User: The target is the arsenic resistance transcriptional regulator ArsR1 from Rhodospirillales: MIDADTLIQVLGDPTRLRALVLLTEEGTLCVCELTAALDVSQPKMSRHLAAMRALDVVEDWRVANRVFYRLNPGLPVWARRVINHLSDSVIAGHEFKQIGERLKDMPNRPQQRADFNSAEGDRKVGDPVSPEHA

The starting design is a 76-residue minibinder: GADELERALAELERELREHGPRMSVEELEEMGRRAERLLEAIQRDPEAFARLGVRAQEFDVAWRREWREALERAAQ

Co-folded model of the target and the binder:
């Protein structure tokens, strides 16, 4: 479970902060989308994502030839609140408008991003009960 | 159990989809508090978390978008 000192260290890097804000706003993004939006090299973005995954802040999965990321659904509510409040401040800024425009204007954005390797994507145990009327 | 938690999440999802664009900021904030309590319950139950954790996070993303839109409506 992440503690406050660790979360603060993660959030203290400008690239990681903005990556987490984008994930809060978009839900899921691939590495290509994050690199395009943040205007950083893919090796730099991948290193930040790997660091955050090792700390259980984000999780990843593959769809076709792409790796997707989201905030870890297991983050405690207090940590999600911290990230959400910071997101509100960041999205109000001029820089984030530019970030959003780069993402919007990105060519070849992936259409399919469903996580079929999670319990939900693998026909989780106890799929929602079929209507009894069948 | 996990089935009860799934039904609660499905109800929140339906409420947001059907009523979200017309909800006030106050109504959405109350929904957000309900969703937070639900997420905590899901996280404490391993079966529920495996089944619903991602879906609950997707709800949070959708809720935040509606909440921001309600703030914008209130500012007009």
């Amino acid at each position: 479970m992440i503690d406050a000192d660790t979360l603060i260290q993660v959030l203290g890097d400008p690239t990681r902060l903005r990556a987490l804000v984008l994930l809060t706003e978009e839900g899921t993004l691939c590495v290509c989308e994050l690199t395009a939006a943040l205007d950083v090299s893919q090796p730099k973005m991948s290193r930040h994502l790997a660091a955050m995954r090792a700390l259980d802040v984000v999780e990843d999965w593959r769809v076709a030839n792409r790796v997707f990321y989201r905030l870890n659904p297991g983050l405690p509510v207090w940590a999600r609140r911290v990230i959400n409040h910071l997101s509100d401040s960041v999205i109000a800024g001029h820089e984030f408008k530019q970030i959003g425009e780069r993402l919007k204007d990105m060519p070849n954005r992936p259409q399919q991003r469903a996580d079929f390797n999670s319990a939900e994507g693998d026909r989780k145990v106890g799929d929602p009960v079929s209507p009894e009327h069948a | 159990g996990a089935d009860e938690l799934e039904r609660a999440l499905a109800e929140l999802e339906r409420e947001l989809r059907e009523h979200g664009p017309r909800m006030s900021v106050e109504e959405l904030e109350e929904m957000g508090r309900r969703a937070e309590r639900l997420l905590e319950a899901i996280q404490r139950d391993p079966e529920a978390f495996a089944r619903l954790g991602v879906r609950a996070q997707e709800f949070d993303v959708a809720w935040r978008r509606e909440w921001r839109e309600a703030l914008e409506r209130a500012a007009q």

How does it sit?

Model: The structures and binding effects here are all computational predictions, with no experimental measurements behind them. The binder uses its second and third helices. From helix 2, Glu36, Leu39, Glu40 and Gln43 meet the target between Pro73 and Arg81. Along helix 3, Phe49, Val54 and Gln57 cover the target's Arg70 to Gly74, Val61 rests on its Gly27, and Arg64, Trp67 and Arg68 face an acidic patch formed by its Glu25 and Asp88. This design is the reference until another outscores it.

User: What does Leu52Ile + Arg68Lys do?

Model: Computed binding goes down sharply, and no reliable pose emerges. In the reference, Leu52 has no lasting target contact, while Arg68 forms a salt bridge with the target's Glu25 and lies against Ile91. Lysine keeps the charge but lacks arginine's broad guanidinium group, which may matter, though either mutation could be responsible.

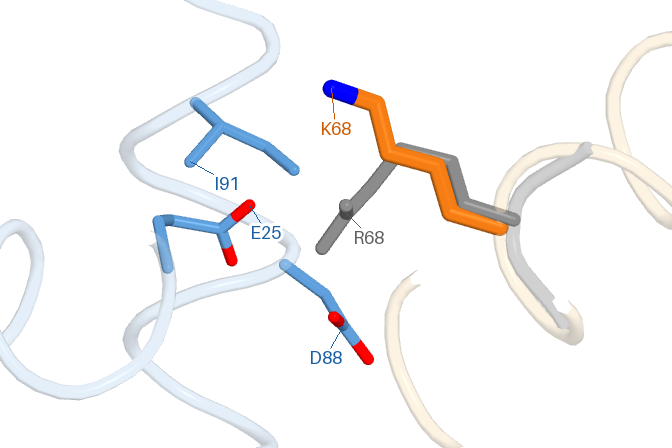
Arg68Lys overlaid on the reference pose near Glu25, Asp88 and Ile91, with the old side chain gray, the new one orange and target residues blue. Each close-up shows one of several predicted models, with close polar atoms joined by dashes; a bond that most other predictions lack is treated as absent in the text.

User: And Ala50Ser + Arg64Lys?

Model: It scores far below the reference, with no dependable placement. Ala50 only grazes the target's Ala119, but Arg64 bridges both Glu25 and Asp88 and leans on Thr24 and Asn84. Lysine may be unable to span both acids, although its effect is not isolated.

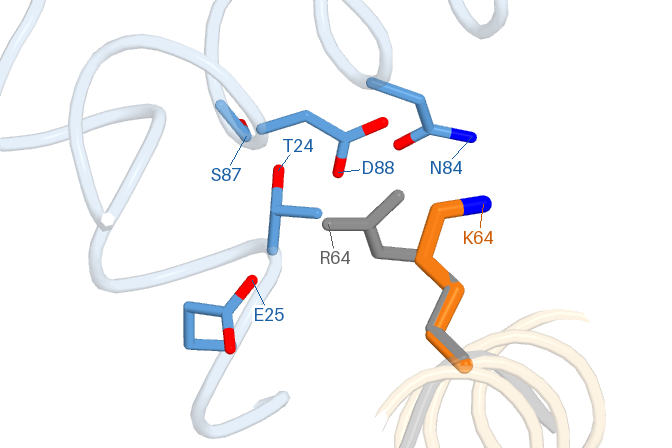
Arg64Lys overlaid on the reference pose near the target's Thr24, Glu25, Asn84 and Asp88.

User: How does Glu36Arg + Val54Leu fare?

Model: The calculation strongly disfavors it and leaves the pose uncertain. Glu36 pairs with the target's Arg81 and touches Val77, so arginine would replace attraction with repulsion. Leucine might also crowd the target's Arg70, where Val54 rests.

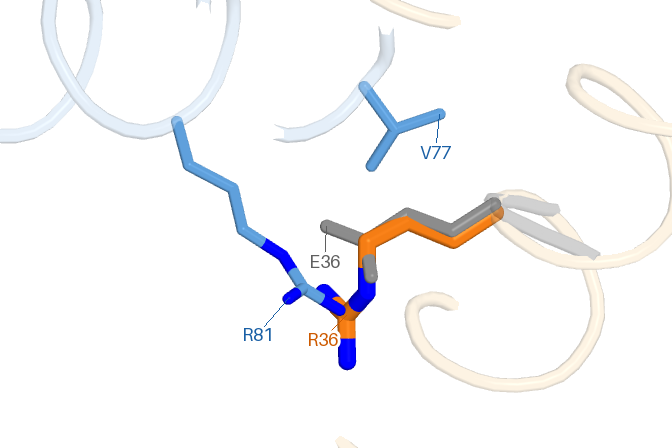
Glu36Arg overlaid on the reference pose beside the target's Val77 and Arg81.

User: What about Arg51Val + Arg55Lys?

Model: It comes out far behind in the prediction, without a trustworthy pose. Neither arginine, both on helix 3, holds a persistent target contact in the reference, so the contacts don't explain the drop.

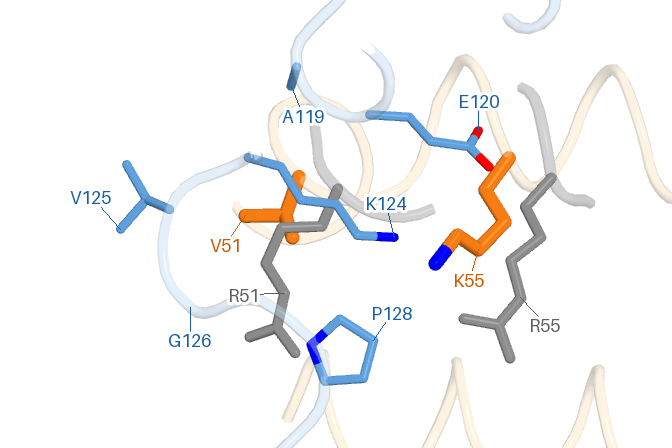
Arg51Val + Arg55Lys overlaid on the reference pose near the target's Ala119, Glu120, Lys124 and Pro128.

User: What happens with Glu58Asp?

Model: Computed binding goes up, making this the new reference. Neither acid at this helix 3 position keeps in touch with the target. Elsewhere, the binder's Arg68 gains a salt bridge to Asp88, so the benefit may be indirect.

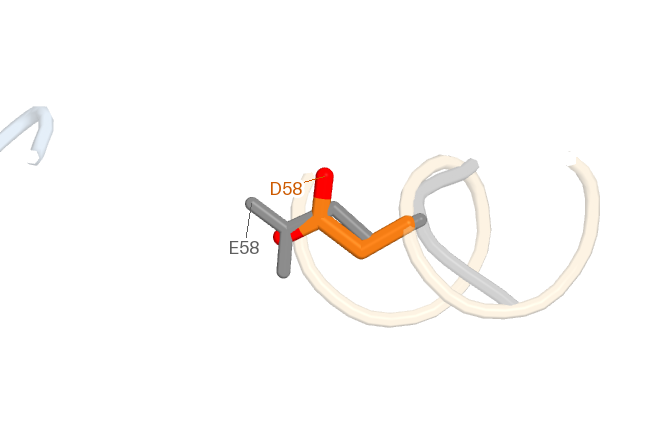
Glu58Asp, with no target residue near enough to draw.

User: Now Leu39Phe + Glu40Gln?

Model: This scores far below the reference. Leu39 nestles against the target's Arg80, whereas phenylalanine hardly reaches it. Gln40 keeps Glu40's contact with Val77 but gives up a negative charge near a basic stretch of the target. Poorer packing, lost charge or both could account for it.

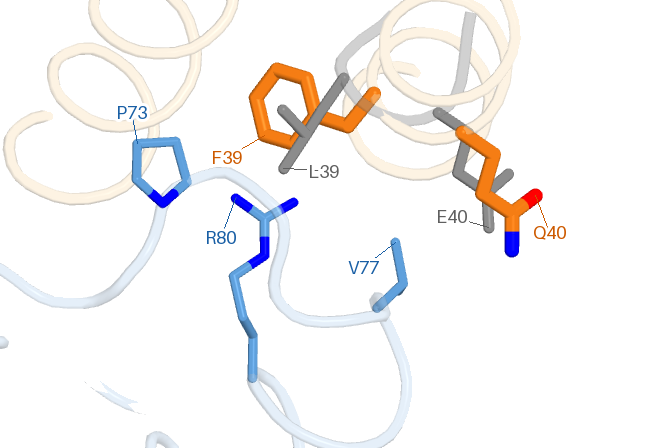
Leu39Phe + Glu40Gln beside the target's Pro73, Val77 and Arg80.

User: And Phe49Leu?

Model: It comes out behind in the prediction. Phe49 covers the target's Pro73 and Gly74, while leucine reaches only Gly74, and the binder's Gln57 also loses touch with Pro73. Aromatic rings stack well against proline, which probably suits phenylalanine to this loop.

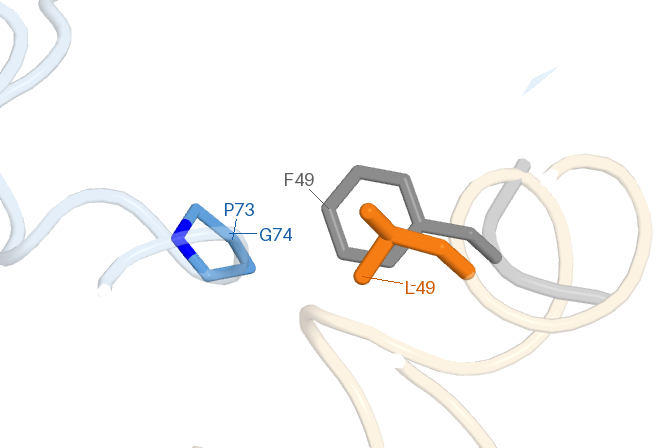
Phe49Leu beside the target's Pro73 and Gly74.

User: What does Val54Glu + Arg68Lys give?

Model: Computed binding goes down steeply, and the binder finds no convincing position. Glutamate might seem a natural partner for the target's Arg70, but it replaces valine's compact nonpolar contact there. Lysine again displaces Arg68, which now bridges Glu25 and Asp88. Their effects can't be separated.

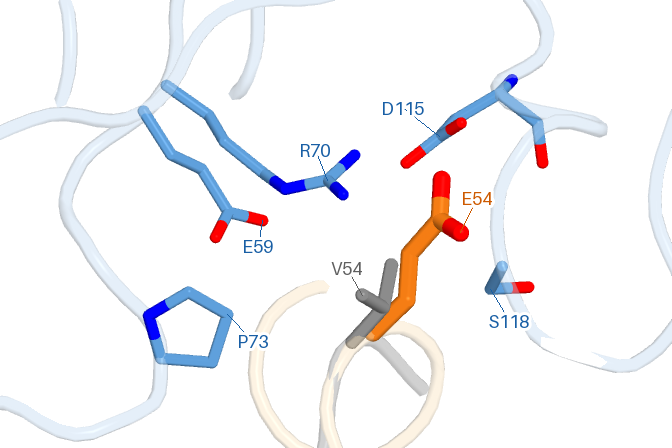
Val54Glu overlaid on the reference pose near the target's Glu59, Arg70 and Pro73.

User: How about Gln57Asn + Trp63Met?

Model: The pair is heavily disfavored by the calculation, with no reliable pose. Gln57 hydrogen-bonds to the target's Leu71 backbone and to Arg80, while lying against Leu71 and Pro73. Trp63 has no regular target contact. Asparagine's shorter reach could matter, but this pair can't establish that.

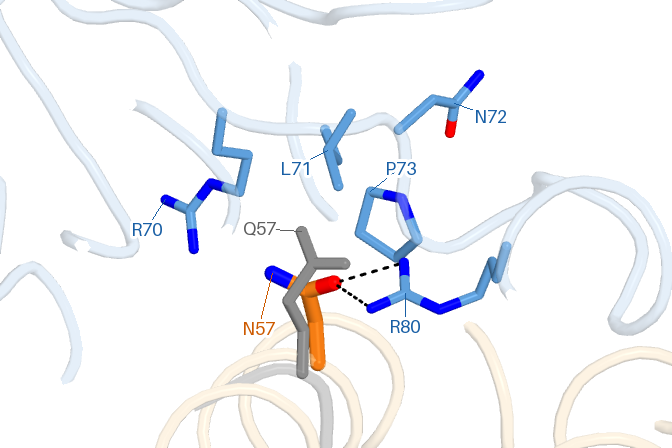
Gln57Asn among the target's Arg70, Leu71, Pro73 and Arg80.

User: And Glu36Asp + Val61Leu?

Model: It falls far behind in the prediction, and its placement is unclear. Aspartate keeps Glu36's charge but may not reach the target's Arg81. Leucine adds bulk where Val61 fits against the loop at Gly27. Either change in size could be at fault.

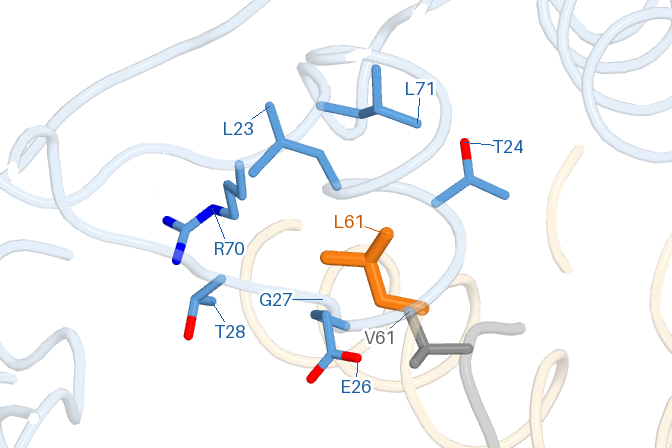
Val61Leu overlaid on the reference pose near the target's Thr24, Glu26 and Gly27.

User: What does Gln57Gly do?

Model: It scores far below the reference and has no dependable pose. Glycine removes the side chain linking the target's Leu71, Pro73 and Arg80, and it also tends to destabilize helices. Both effects plausibly contribute.

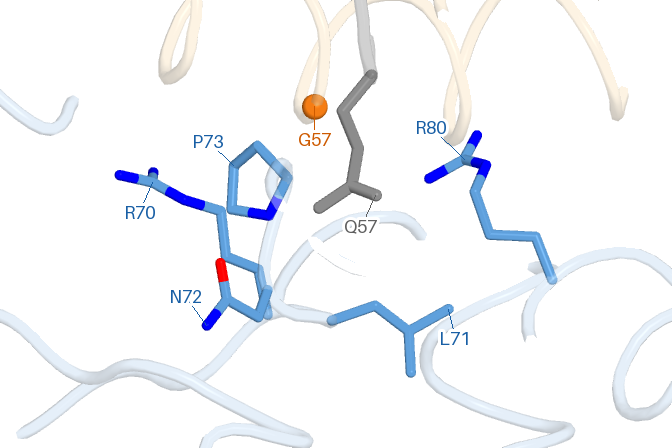
Gln57Gly near the target's Leu71, Pro73 and Arg80.

User: What about Trp63Arg + Arg65Lys?

Model: Computed binding goes up substantially, and this becomes the reference, with Asp58 retained. Position 63 has no lasting target contact before or after, and Lys65 drops the hydrogen bond Arg65 makes to the target's Glu25 backbone. The binder's Glu36 gains packing against Arg81, while Arg68 loses its bridge to Asp88. These contacts don't account for so large a gain, and neither mutation can take the credit alone.

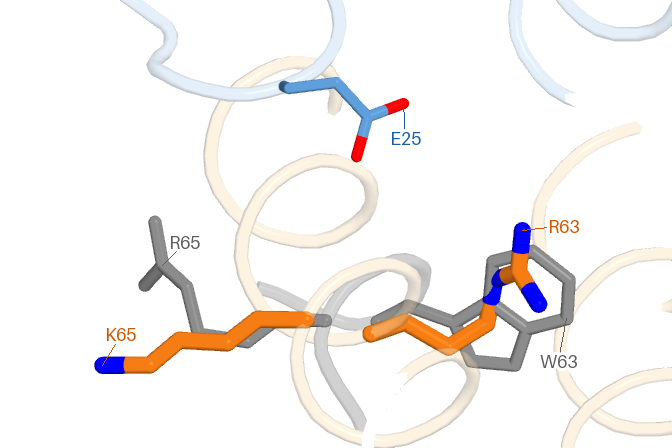
Trp63Arg + Arg65Lys with the target's Glu25.

User: And Glu30Arg + Arg63Leu?

Model: The calculation disfavors it by a wide margin. Neither position, on helices 2 and 3 respectively, engages the target before or after. The binder's Gln57 does lose its hydrogen bond to Arg80, suggesting an indirect disturbance that could come from either mutation.

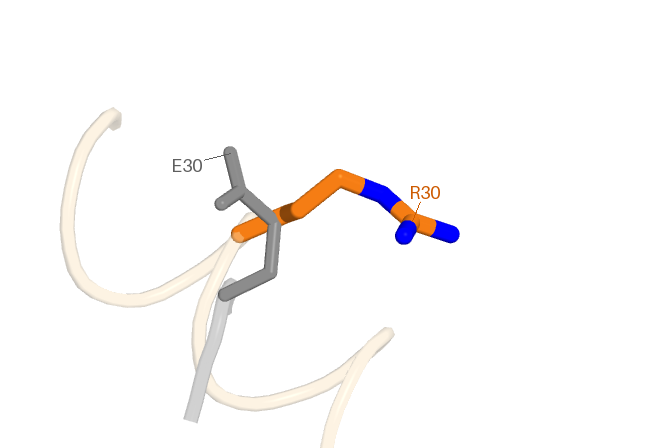
Glu30Arg, with no target residue close enough to show.

User: How does Val61Ala do?

Model: It comes out far behind in the prediction. In the current reference, Val61 sits against the target's Glu26 and Gly27, whereas alanine merely brushes Thr24. Valine probably fills a space that alanine leaves open. Given the earlier design containing Leu61, more bulk isn't necessarily better.

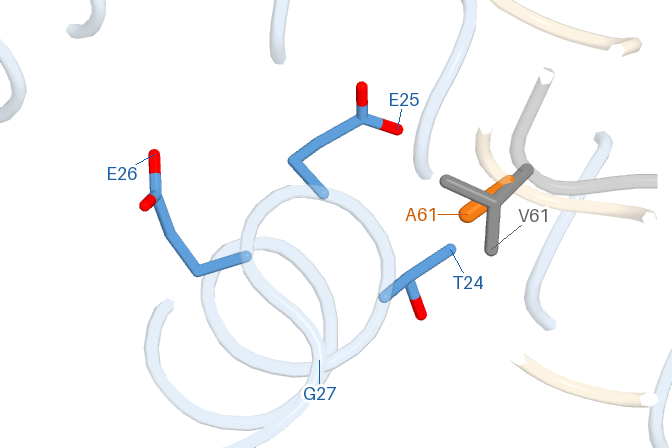
Val61Ala beside the target's Thr24, Glu25, Glu26 and Gly27.

User: What happens with Arg64Gln + Arg68Val?

Model: Computed binding goes down drastically, with no credible pose. Arg64 pairs with the target's Glu25 and Asp88, and Arg68 pairs with Glu25 while touching Ile91. Neutral replacements can form none of these salt bridges, which likely leaves the acidic patch without partners.

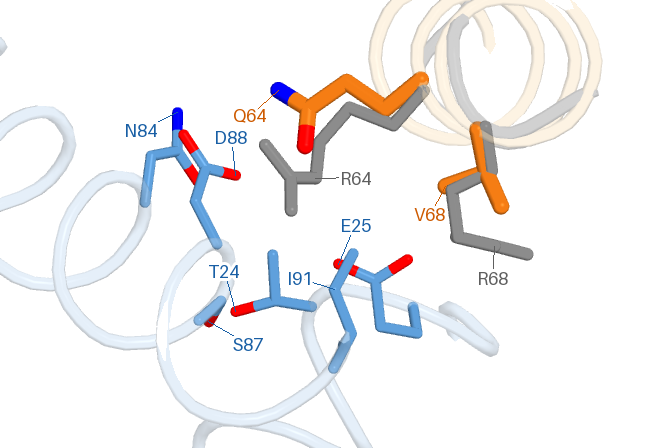
Arg64Gln + Arg68Val overlaid on the reference pose near the target's Glu25, Asp88 and Ile91.

User: And Leu39Glu + Arg68Lys?

Model: It scores far below the reference, and the pose is unresolved. Glutamate offers the target's Arg80 an opposite charge but sacrifices leucine's nonpolar packing. Every design with Lys68 so far has dropped sharply, which casts suspicion on it, though each carries a second mutation.

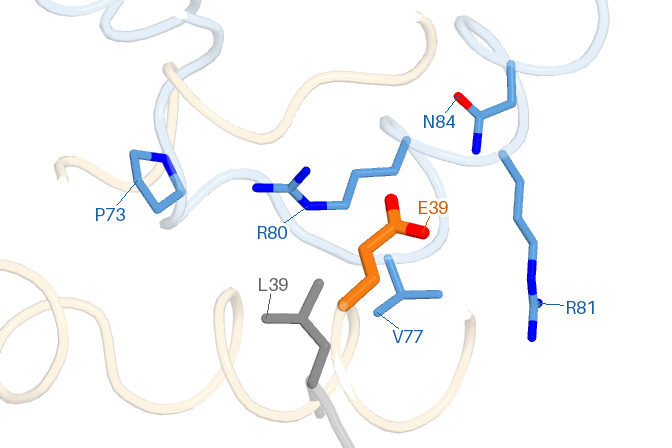
Leu39Glu overlaid on the reference pose near the target's Val77, Arg80 and Arg81.

User: What about Asp60Leu + Glu69Arg?

Model: The calculation favors it, so both mutations join the reference. Asp60 skims the target's Asn84, Leu60 skims Arg80, and position 69 stays out of steady contact. The pose shifts: Arg64 gains a hydrogen bond to the target's Asn84 backbone, Lys65 settles against Glu26, and Arg68 regains Asp88, while Trp67 leaves it. Removing two acids and adding an arginine may suit the acidic patch, but the individual contributions are unknown.

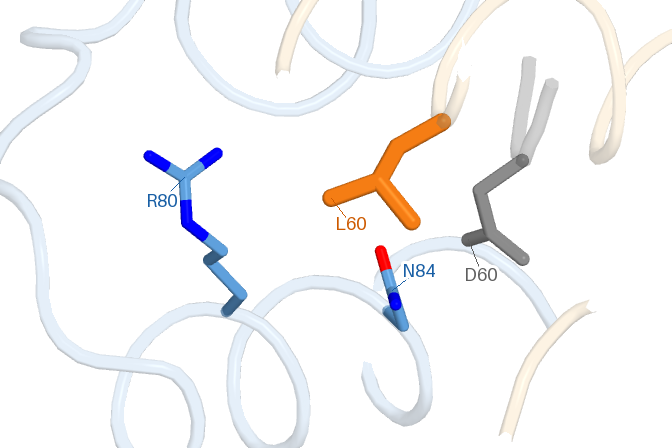
Asp60Leu near the target's Arg80 and Asn84.

User: How does Glu36Gln + Leu39Asp fare?

Model: It lands far behind in the prediction, lacking a reliable pose. Glutamine can't form Glu36's salt bridge with the target's Arg81, and aspartate is a short, polar substitute for Leu39 against Arg80. Moving the negative charge along helix 2 apparently doesn't compensate.

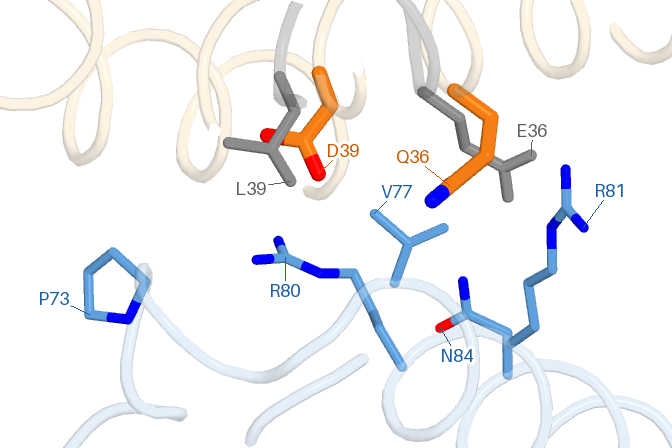
Glu36Gln + Leu39Asp near the target's Val77, Arg80 and Arg81.

User: And Gln57Asn by itself?

Model: Computed binding is about unchanged, so the reference keeps Gln57. Asparagine loses the target's Leu71, including the backbone hydrogen bond, but retains the Pro73 contact and the bond to Arg80. The pose shifts and the binder's Leu60 now presses against Arg80, perhaps compensating. The earlier drop with Gln57Asn + Trp63Met may therefore reflect the methionine or the different background.

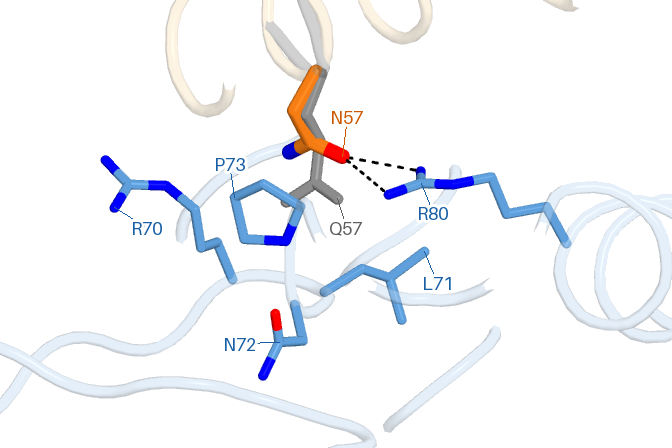
Gln57Asn beside the target's Leu71, Asn72, Pro73 and Arg80.

User: Which design is best overall, and what does this target want?

Model: The best carries Glu58Asp + Asp60Leu + Trp63Arg + Arg65Lys + Glu69Arg: GADELERALAELERELREHGPRMSVEELEEMGRRAERLLEAIQRDPEAFARLGVRAQDFLVARRKEWRRALERAAQ

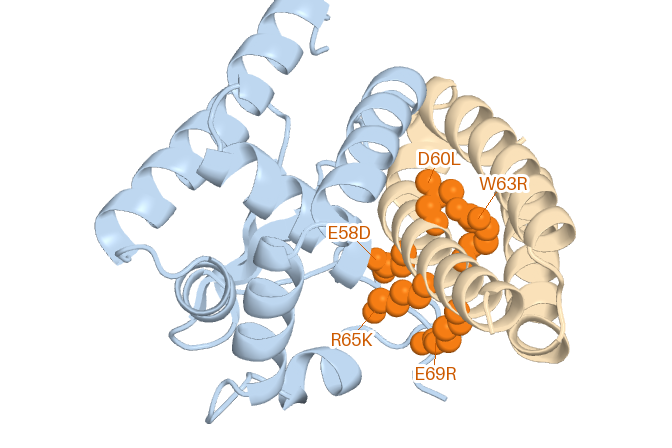
The whole final complex, with the target pale blue, the binder pale orange and side chains that differ from the start as orange spheres.

It scores far above the start, with a confidently predicted interface. All five mutations lie on helix 3, outside the main contacts.

The predictions favor matching charges at two patches: the binder's Arg64 and Arg68 against the target's Glu25 and Asp88, and its Glu36 against Arg81. They favor nonpolar side chains of the right size, with Phe49 over the target's Pro73 and Gly74, Val61 at Gly27, Leu39 on Arg80 and Val54 on Arg70. Binder position 57 suits an amide that reaches Arg80, either glutamine or, in the final background, asparagine. Glu40 stays against the target's Val77, and Gln43, never mutated, bonds to the backbone of Pro73 and Leu75.

The calculations argue against Leu49, Gly57 and Ala61. On the weaker evidence of paired mutations, they also disfavor replacing Glu36, Arg64 or Arg68, even with the same charge, and putting acids or bulkier groups at 39 and 54. Positions with little target contact supply the predicted gains but also some large losses, so they can't be assumed free to change.